Designing a minibinder against a DinB-like protein

An arginine stands out on the surface of this target, a DinB-like domain-containing protein from Chloroflexota. Its charged tip and long stem offer a binder a salt bridge, hydrogen bonds and nonpolar contact, all from one side chain.

Target sequence: MTDTIEQIIEVNALARAELMEAIDALSIERRVEGWFGSELWSVKDILAHIVRWQEGWSFALHSIAAGERPSVPGYVPNSKDVDAADAAYNADSIAEMSAETWDAVLARLRDAREQHEEAIRGLRVLDPERYAEGRAARRLADSANHDREHSASIRSWRRERSL

Starting binder, 71 residues: MFKEKAEEFQKLISEIEDGESDDKEKLKELIEELEEMKENDEDLDDDDISKLRMLSTAYVFYDYEMGGDFF

Structure prediction before any mutation:
Amino acid sequence: MTDTIEQIIEVNALARAELMEAIDALSIERRVEGWFGSELWSVKDILAHIVRWQEGWSFALHSIAAGERPSVPGYVPNSKDVDAADAAYNADSIAEMSAETWDAVLARLRDAREQHEEAIRGLRVLDPERYAEGRAARRLADSANHDREHSASIRSWRRERSL
Amino acid sequence: MFKEKAEEFQKLISEIEDGESDDKEKLKELIEELEEMKENDEDLDDDDISKLRMLSTAYVFYDYEMGGDFF
Repeated sequence: MTDTIEQIIEVNALARAELMEAIDALSIERRVEGWFGSELWSVKDILAHIVRWQEGWSFALHSIAAGERPSVPGYVPNSKDVDAADAAYNADSIAEMSAETWDAVLARLRDAREQHEEAIRGLRVLDPERYAEGRAARRLADSANHDREHSASIRSWRRERSL
Repeated sequence: MFKEKAEEFQKLISEIEDGESDDKEKLKELIEELEEMKENDEDLDDDDISKLRMLSTAYVFYDYEMGGDFF
């Protein structure tokens, strides 16, 4: 019987593998072509966005496991305008990684997944009900939907452009 | 429907932070309804999905702000 922690990690890893397949064999020019949303993010920008959120979720999970309030470094909550809070964090994330090469972003993506898995395993110090579905720690641990949503957008874009 | 529920959620978080409400159960109901719409209703566009991610992020911080017994 697979415990809940290992099940979460397995589901996350499968989604990450789908993301890697969705970006496979993109030409150099297509990796940095702006296309996604009103900000015209490239695929490289999307990956940086995923990296920075996964690193942030890992930090927040470590805080919870240590008995502290969760925080994401660089994210400033804004109850009056959640869009503005999110956009600021995303813009900072992309700017921070804008000078990184494609290969460096892929390496950080791998490292972010490994850091996240370690943080998720760290939840074992808590009673399992603390990371049941709907709880804050579970929301921080479940990264698969975020990966799959971007994978779908990337696959749709490639299909529309015959890439 | 999704957009209306998302606005209701955003308004409730703001009211809770301002001390105008303490209805934590309604906040939980709203996020769960929004998540259920995504799972059961394929009419959500990319903006709706992004909005849900933003609200789920906010919920994590405001759940703790509302004094859960996690620590």

Every structure and outcome here reflects how a prediction model sees the interface, and none comes from an experiment.

The arginine is the target's R139, which the starting binder meets with E35, S56, Y59 and V60. The binder's third helix supplies most of the interface and is followed by a terminal loop, while its first helix reaches the target's S79, K80 and V82. Each candidate edits the binder and is compared with the current lead, the best design so far.

1. The binder's S56, in the third helix, hydrogen-bonds to the target's R139. What does S56Q do? Predicted binding is improved, and this candidate becomes the current lead. The glutamine only grazes R139, but the binder's D69 gains a salt bridge with the target's R135 and a backbone hydrogen bond to R130. The binder's F61 also trades contact with the target's P77 for P70. The benefit may come from these shifts elsewhere, since the glutamine's own contact does not explain it.

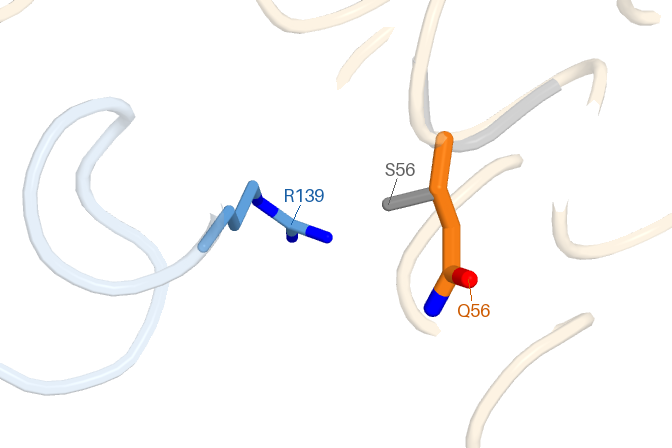
S56Q beside the target's R139, with the old side chain in gray, the new one in orange and the target in blue. Here and below, any dashes link polar atoms that lie close in one sampled model; some don't hold up in repeat predictions, and the text doesn't count them.

2. Farther along that helix, the binder's Y64 rests against the target's R69 and P70 and hydrogen-bonds to the backbone of E68. Does removing its hydroxyl with Y64F matter? Predicted binding is essentially unchanged, so the current lead keeps tyrosine. Phenylalanine loses the hydrogen bond but lies against all three target residues, which suggests that the ring does most of the work.

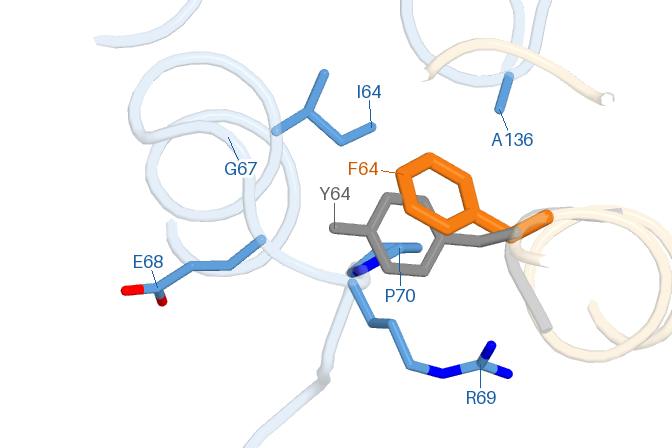
Y64F among the target's I64, E68, R69, P70 and A136.

3. The binder's D63, also in the third helix, has no consistent partner on the target. How does D63Q fare? The modelled interaction gets stronger, and the edit joins S56Q in the current lead. The glutamine hydrogen-bonds to the backbone of the target's G134 and sits against A136, while the binder's F61 returns from the target's P70 to P77. Glutamine is longer than aspartate and can donate a hydrogen bond to a backbone carbonyl, which probably lets it make better use of this target loop.

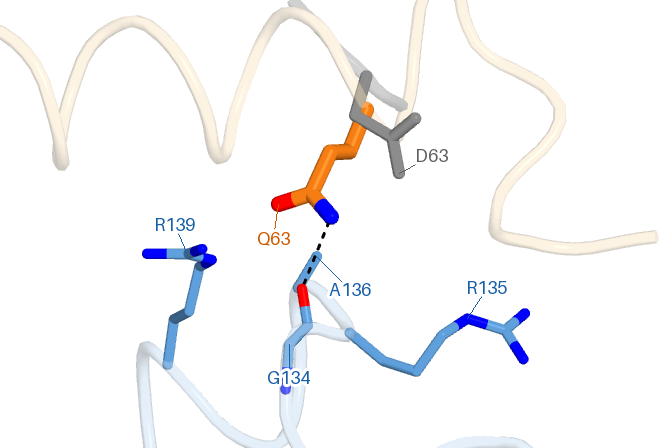
D63Q with the target's G134, R135, A136 and R139.

4. In the third helix, the binder's R53 lies against the target's H146 and forms a salt bridge with E149. What follows when R53E reverses its charge? The edit is predicted to weaken binding and is set aside. The glutamate finds hydrogen bonds to the target's H49, H146 and H150, but it also puts a negative charge close to E149. Exchanging attraction for repulsion seems to cost more than the new bonds return.

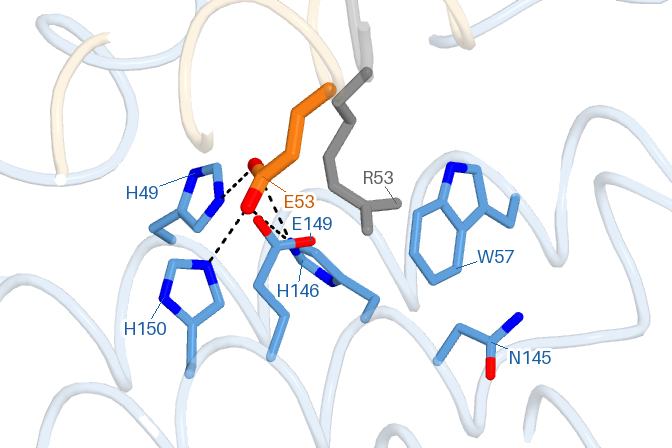
R53E with the target's H49, H146, E149 and H150.

5. The binder's D69, in the terminal loop, holds the target's R135 through a salt bridge and a backbone hydrogen bond. What is the effect of a large aromatic side chain, D69W? Predicted binding is greatly reduced, and the current lead stays as it is. The model cannot place this binder reliably, so there are no new contacts to interpret. Either the lost charge or the added bulk could be responsible.

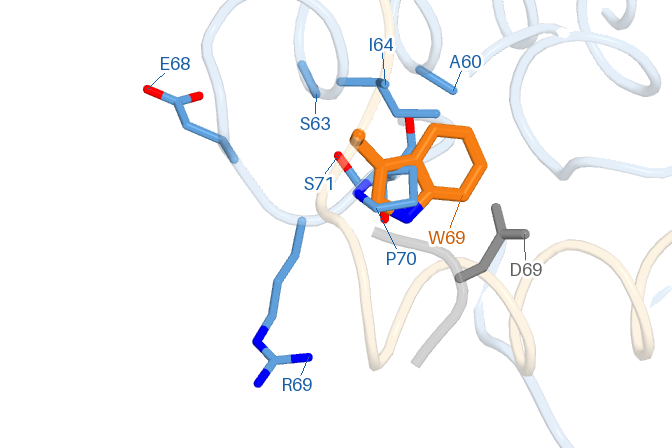
D69W laid onto the earlier design's pose, with the target's I64, E68, R69 and P70.

6. The binder's K51, in the third helix, pairs with the target's D83 in a salt bridge. How does K51M, similar in length but uncharged, compare? It is predicted to destabilize the complex severely and is dropped. No dependable binding arrangement emerges. Because methionine keeps much of lysine's shape, the likeliest cause is the loss of a positive partner for D83.

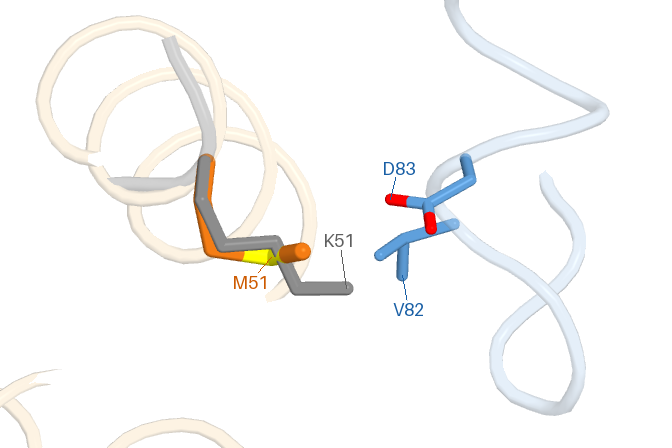
K51M laid onto the earlier design's pose, beside the target's V82 and D83.

7. The binder's D69 still has its salt bridge and backbone hydrogen bond to the target's R135. What happens with D69N, which swaps the acid for an amide of nearly the same size? The modelled interaction gets much weaker, so aspartate stays. The binder's position on the target is again uncertain. Bulk cannot readily explain this result, and tryptophan and asparagine both lack the negative charge, so the pairing with R135 is probably what matters.

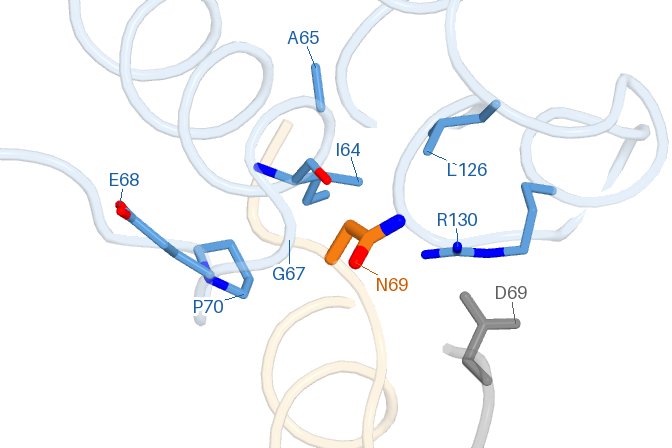
D69N laid onto the earlier design's pose, with the target's I64, E68, P70 and R130.

8. From the third helix, the binder's M54 presses against the target's V82, D83 and D86. What comes of M54E? Predicted binding falls sharply, and the edit is not kept. The model settles on no trustworthy complex, so only the old surroundings offer a clue. A glutamate there would face two aspartates and give the valine less nonpolar surface, and both effects are likely to be unfavorable.

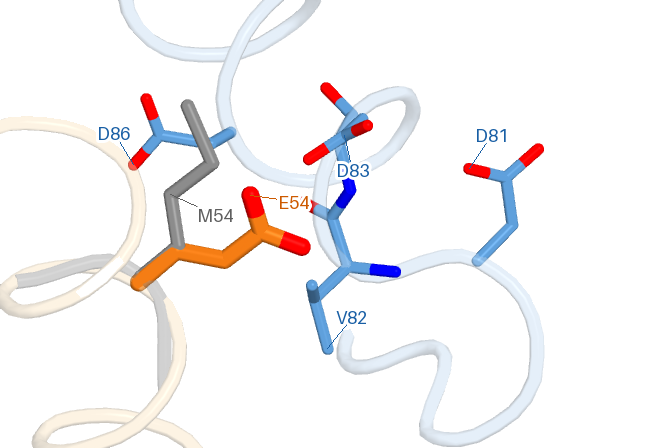
M54E laid onto the earlier design's pose, with the target's D81, V82, D83 and D86.

9. Early in the third helix, the binder's I49 touches the target's E149. How does I49R change things? It is predicted to stabilize the complex, and the current lead becomes I49R/S56Q/D63Q. The arginine also lies against E149, though without a salt bridge. Elsewhere, the binder's D69 gains contact with the target's A136, and the binder's F71 gains a backbone hydrogen bond to the target's R135. A positive side chain plausibly suits an acidic neighbor better than isoleucine does, and the loop contacts may help too.

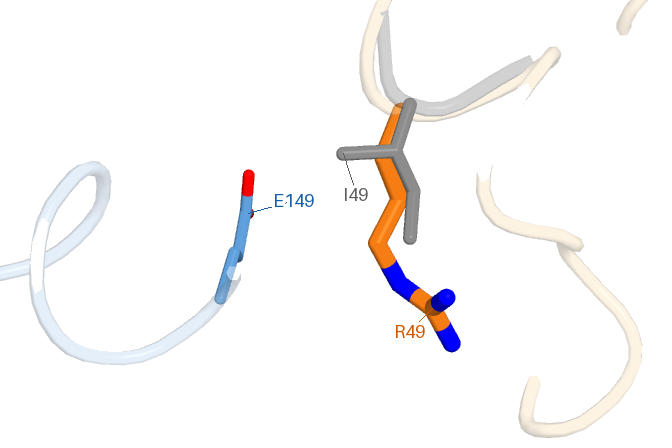
I49R beside the target's E149.

10. The binder's F61, in the third helix, spreads its ring across the target's S71, V72, Y75 and P77. What does the smaller, branched side chain of F61I bring? The candidate is predicted to bind far more weakly and is discarded. Isoleucine reaches Y75 and P77 but misses S71 and V72, and the binder's Q63 loses the target's G134 and A136. Being nonpolar is apparently not enough here, where the patch seems to need the breadth of a ring.

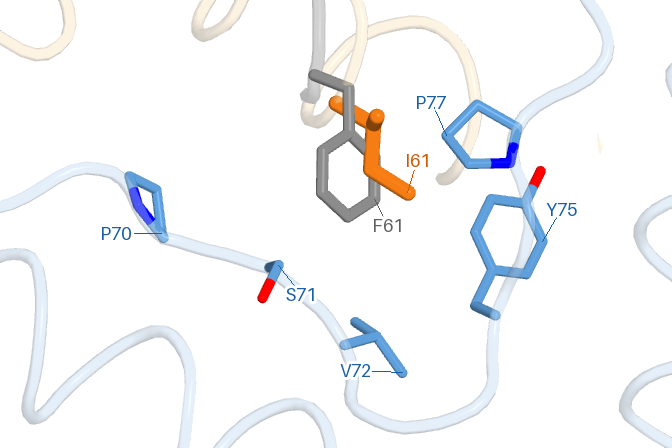
F61I with the target's P70, S71, V72, Y75 and P77.

11. The binder's Y59, in the same helix, leans on the target's R139. What is the result of Y59L? Predicted binding is reduced, and tyrosine is retained. Leucine still contacts R139, but the binder's D46 loses the target's F36 and S153, even as some other contacts form. A flat ring may be a better partner for arginine, although the contacts do not establish that.

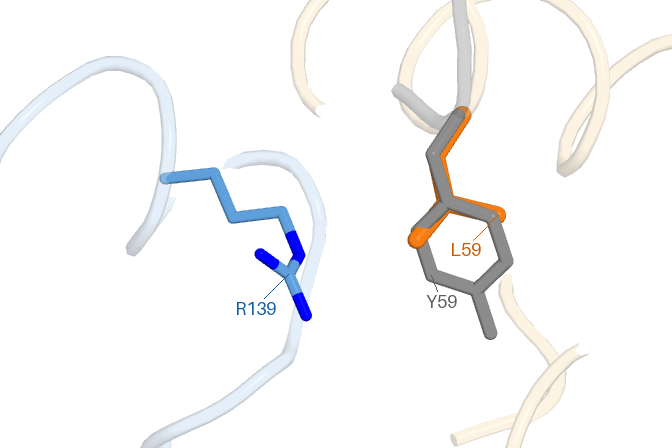
Y59L beside the target's R139.

12. In the terminal loop, the binder's F70 only brushes the target's R130. Does F70L make a difference? The modelled interaction gets weaker, and the current lead stands. Leucine makes a similarly faint contact, now with the target's R135, while the binder's D69 no longer nestles against R135 and A136. The phenylalanine may therefore help indirectly, by positioning its neighbor.

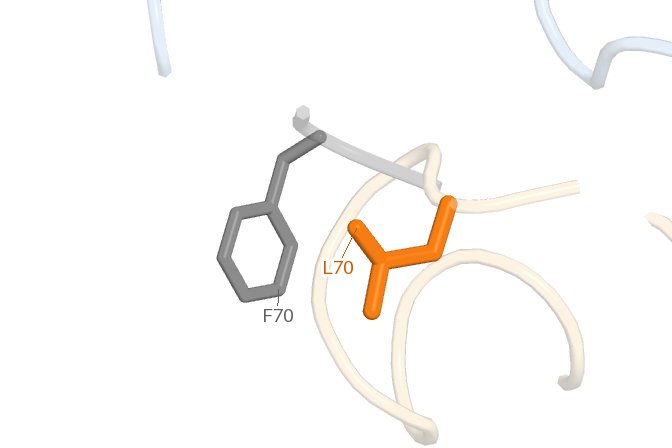
F70L with the old binder laid onto the new pose and no target residue near enough to draw.

13. The binder's Q63 hydrogen-bonds to the backbone of the target's G134 and contacts A136. With I49R now present, what does the reversion Q63D do? It is predicted to weaken binding greatly, so glutamine remains. Aspartate bonds to the backbone of A136 instead, and the binder's D69 loses its backbone hydrogen bond and close packing with the target's R135. This agrees with candidate 3: a longer, neutral hydrogen-bond donor appears to fit this loop better.

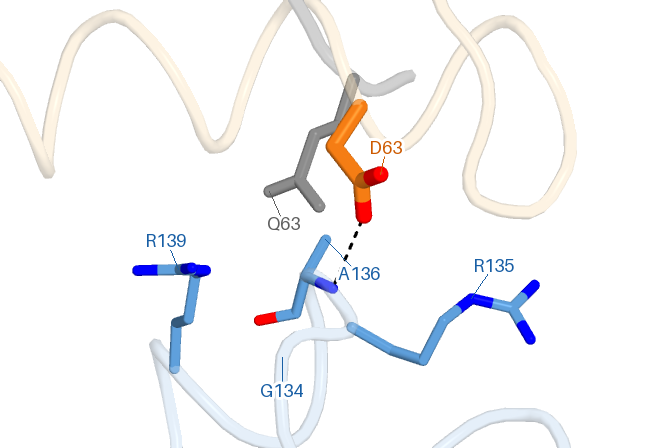
Q63D with the target's G134, R135, A136 and R139.

14. The binder's Q56 makes only glancing contact with the target's R139. How does the longer, charged side chain of Q56R fare? Predicted binding is much reduced, and the edit is left behind. The new arginine lies along R139 and hydrogen-bonds to its backbone, but this brings two positive charges together. As in candidate 4, repulsion probably outweighs the added contact.

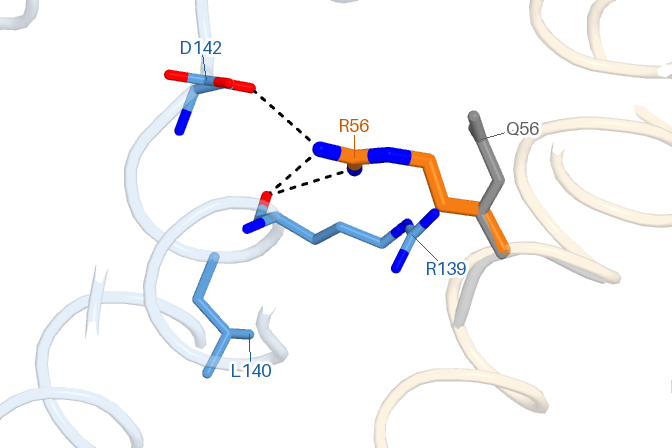
Q56R with the target's R139, L140 and D142.

15. Near the end of the third helix, the binder's E65 rests on the target's R69 and forms a salt bridge with it. Where does E65V lead? The modelled complex is strongly destabilized, and glutamate is kept. Valine hardly reaches R69, and the binder's Q63 loses its hydrogen bond to the target's G134. The salt bridge likely helps to anchor this end of the helix.

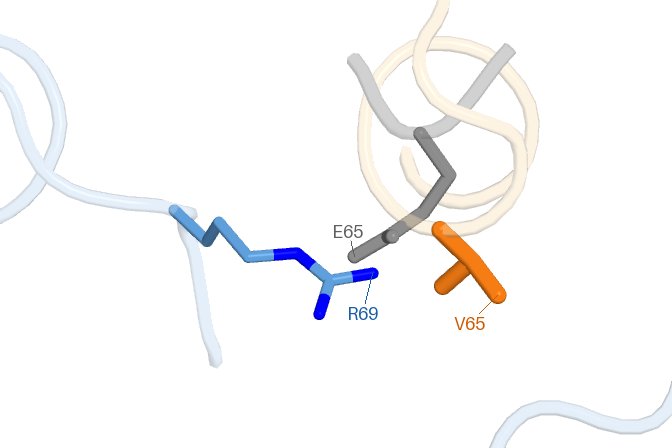
E65V beside the target's R69.

16. The binder's I13, in the first helix, just skims the target's S79. What does the small, polar side chain of I13S do? The modelled interaction gets far weaker, and the current lead is unchanged. Serine touches S79 just as lightly. Elsewhere, the binder's F71 loses its backbone hydrogen bond to the target's R135, and the binder's Q63 gains a bond to the backbone of the target's A136. These contacts do not explain so large a drop. Isoleucine may instead support the binder's own fold.

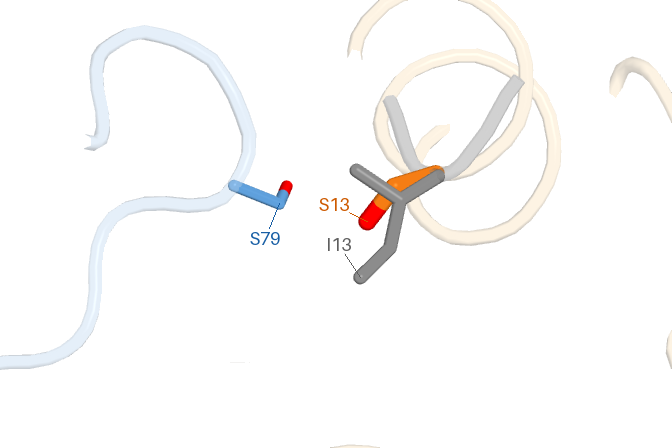
I13S beside the target's S79.

The best design overall is candidate 9, I49R/S56Q/D63Q. Its predicted binding is greatly improved over the start, and its interface is modelled with confidence.

Final binder: MFKEKAEEFQKLISEIEDGESDDKEKLKELIEELEEMKENDEDLDDDDRSKLRMLQTAYVFYQYEMGGDFF

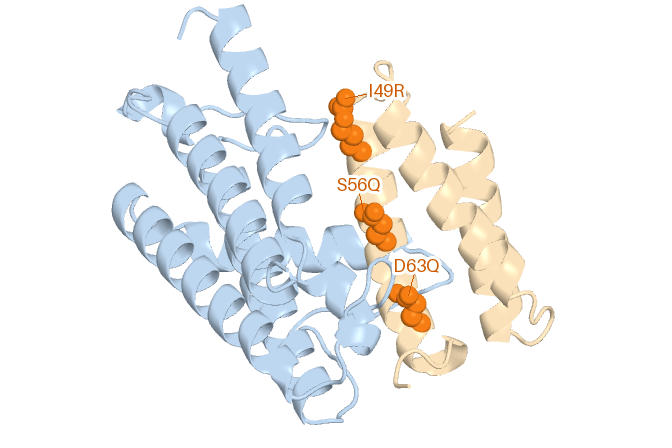
The final complex, with the target in pale blue, the binder in pale orange and the side chains that differ from the start as orange spheres.

Against this target, the predictions favor a binder whose third helix and terminal loop match the local charges. That means positive side chains at binder positions 49 and 53, facing the target's E149, and at 51, facing its D83. It also means negative ones at binder positions 65 and 69, facing the target's R69 and R135 respectively.

Between these charges, the predictions favor methionine at binder position 54 and aromatic rings at 59 and 61, while either tyrosine or phenylalanine serves at 64. Glutamine is preferred at 56, beside the target's R139, and at 63, where it reaches the backbone of the target's G134.

They disfavor neutralizing the salt bridges tested here, or placing a like charge near the target's D83, D86, R139 or E149, even where new hydrogen bonds result. They also favor keeping the binder's I13 and F70, two nonpolar residues that appear to matter more than their slight contact with the target would suggest.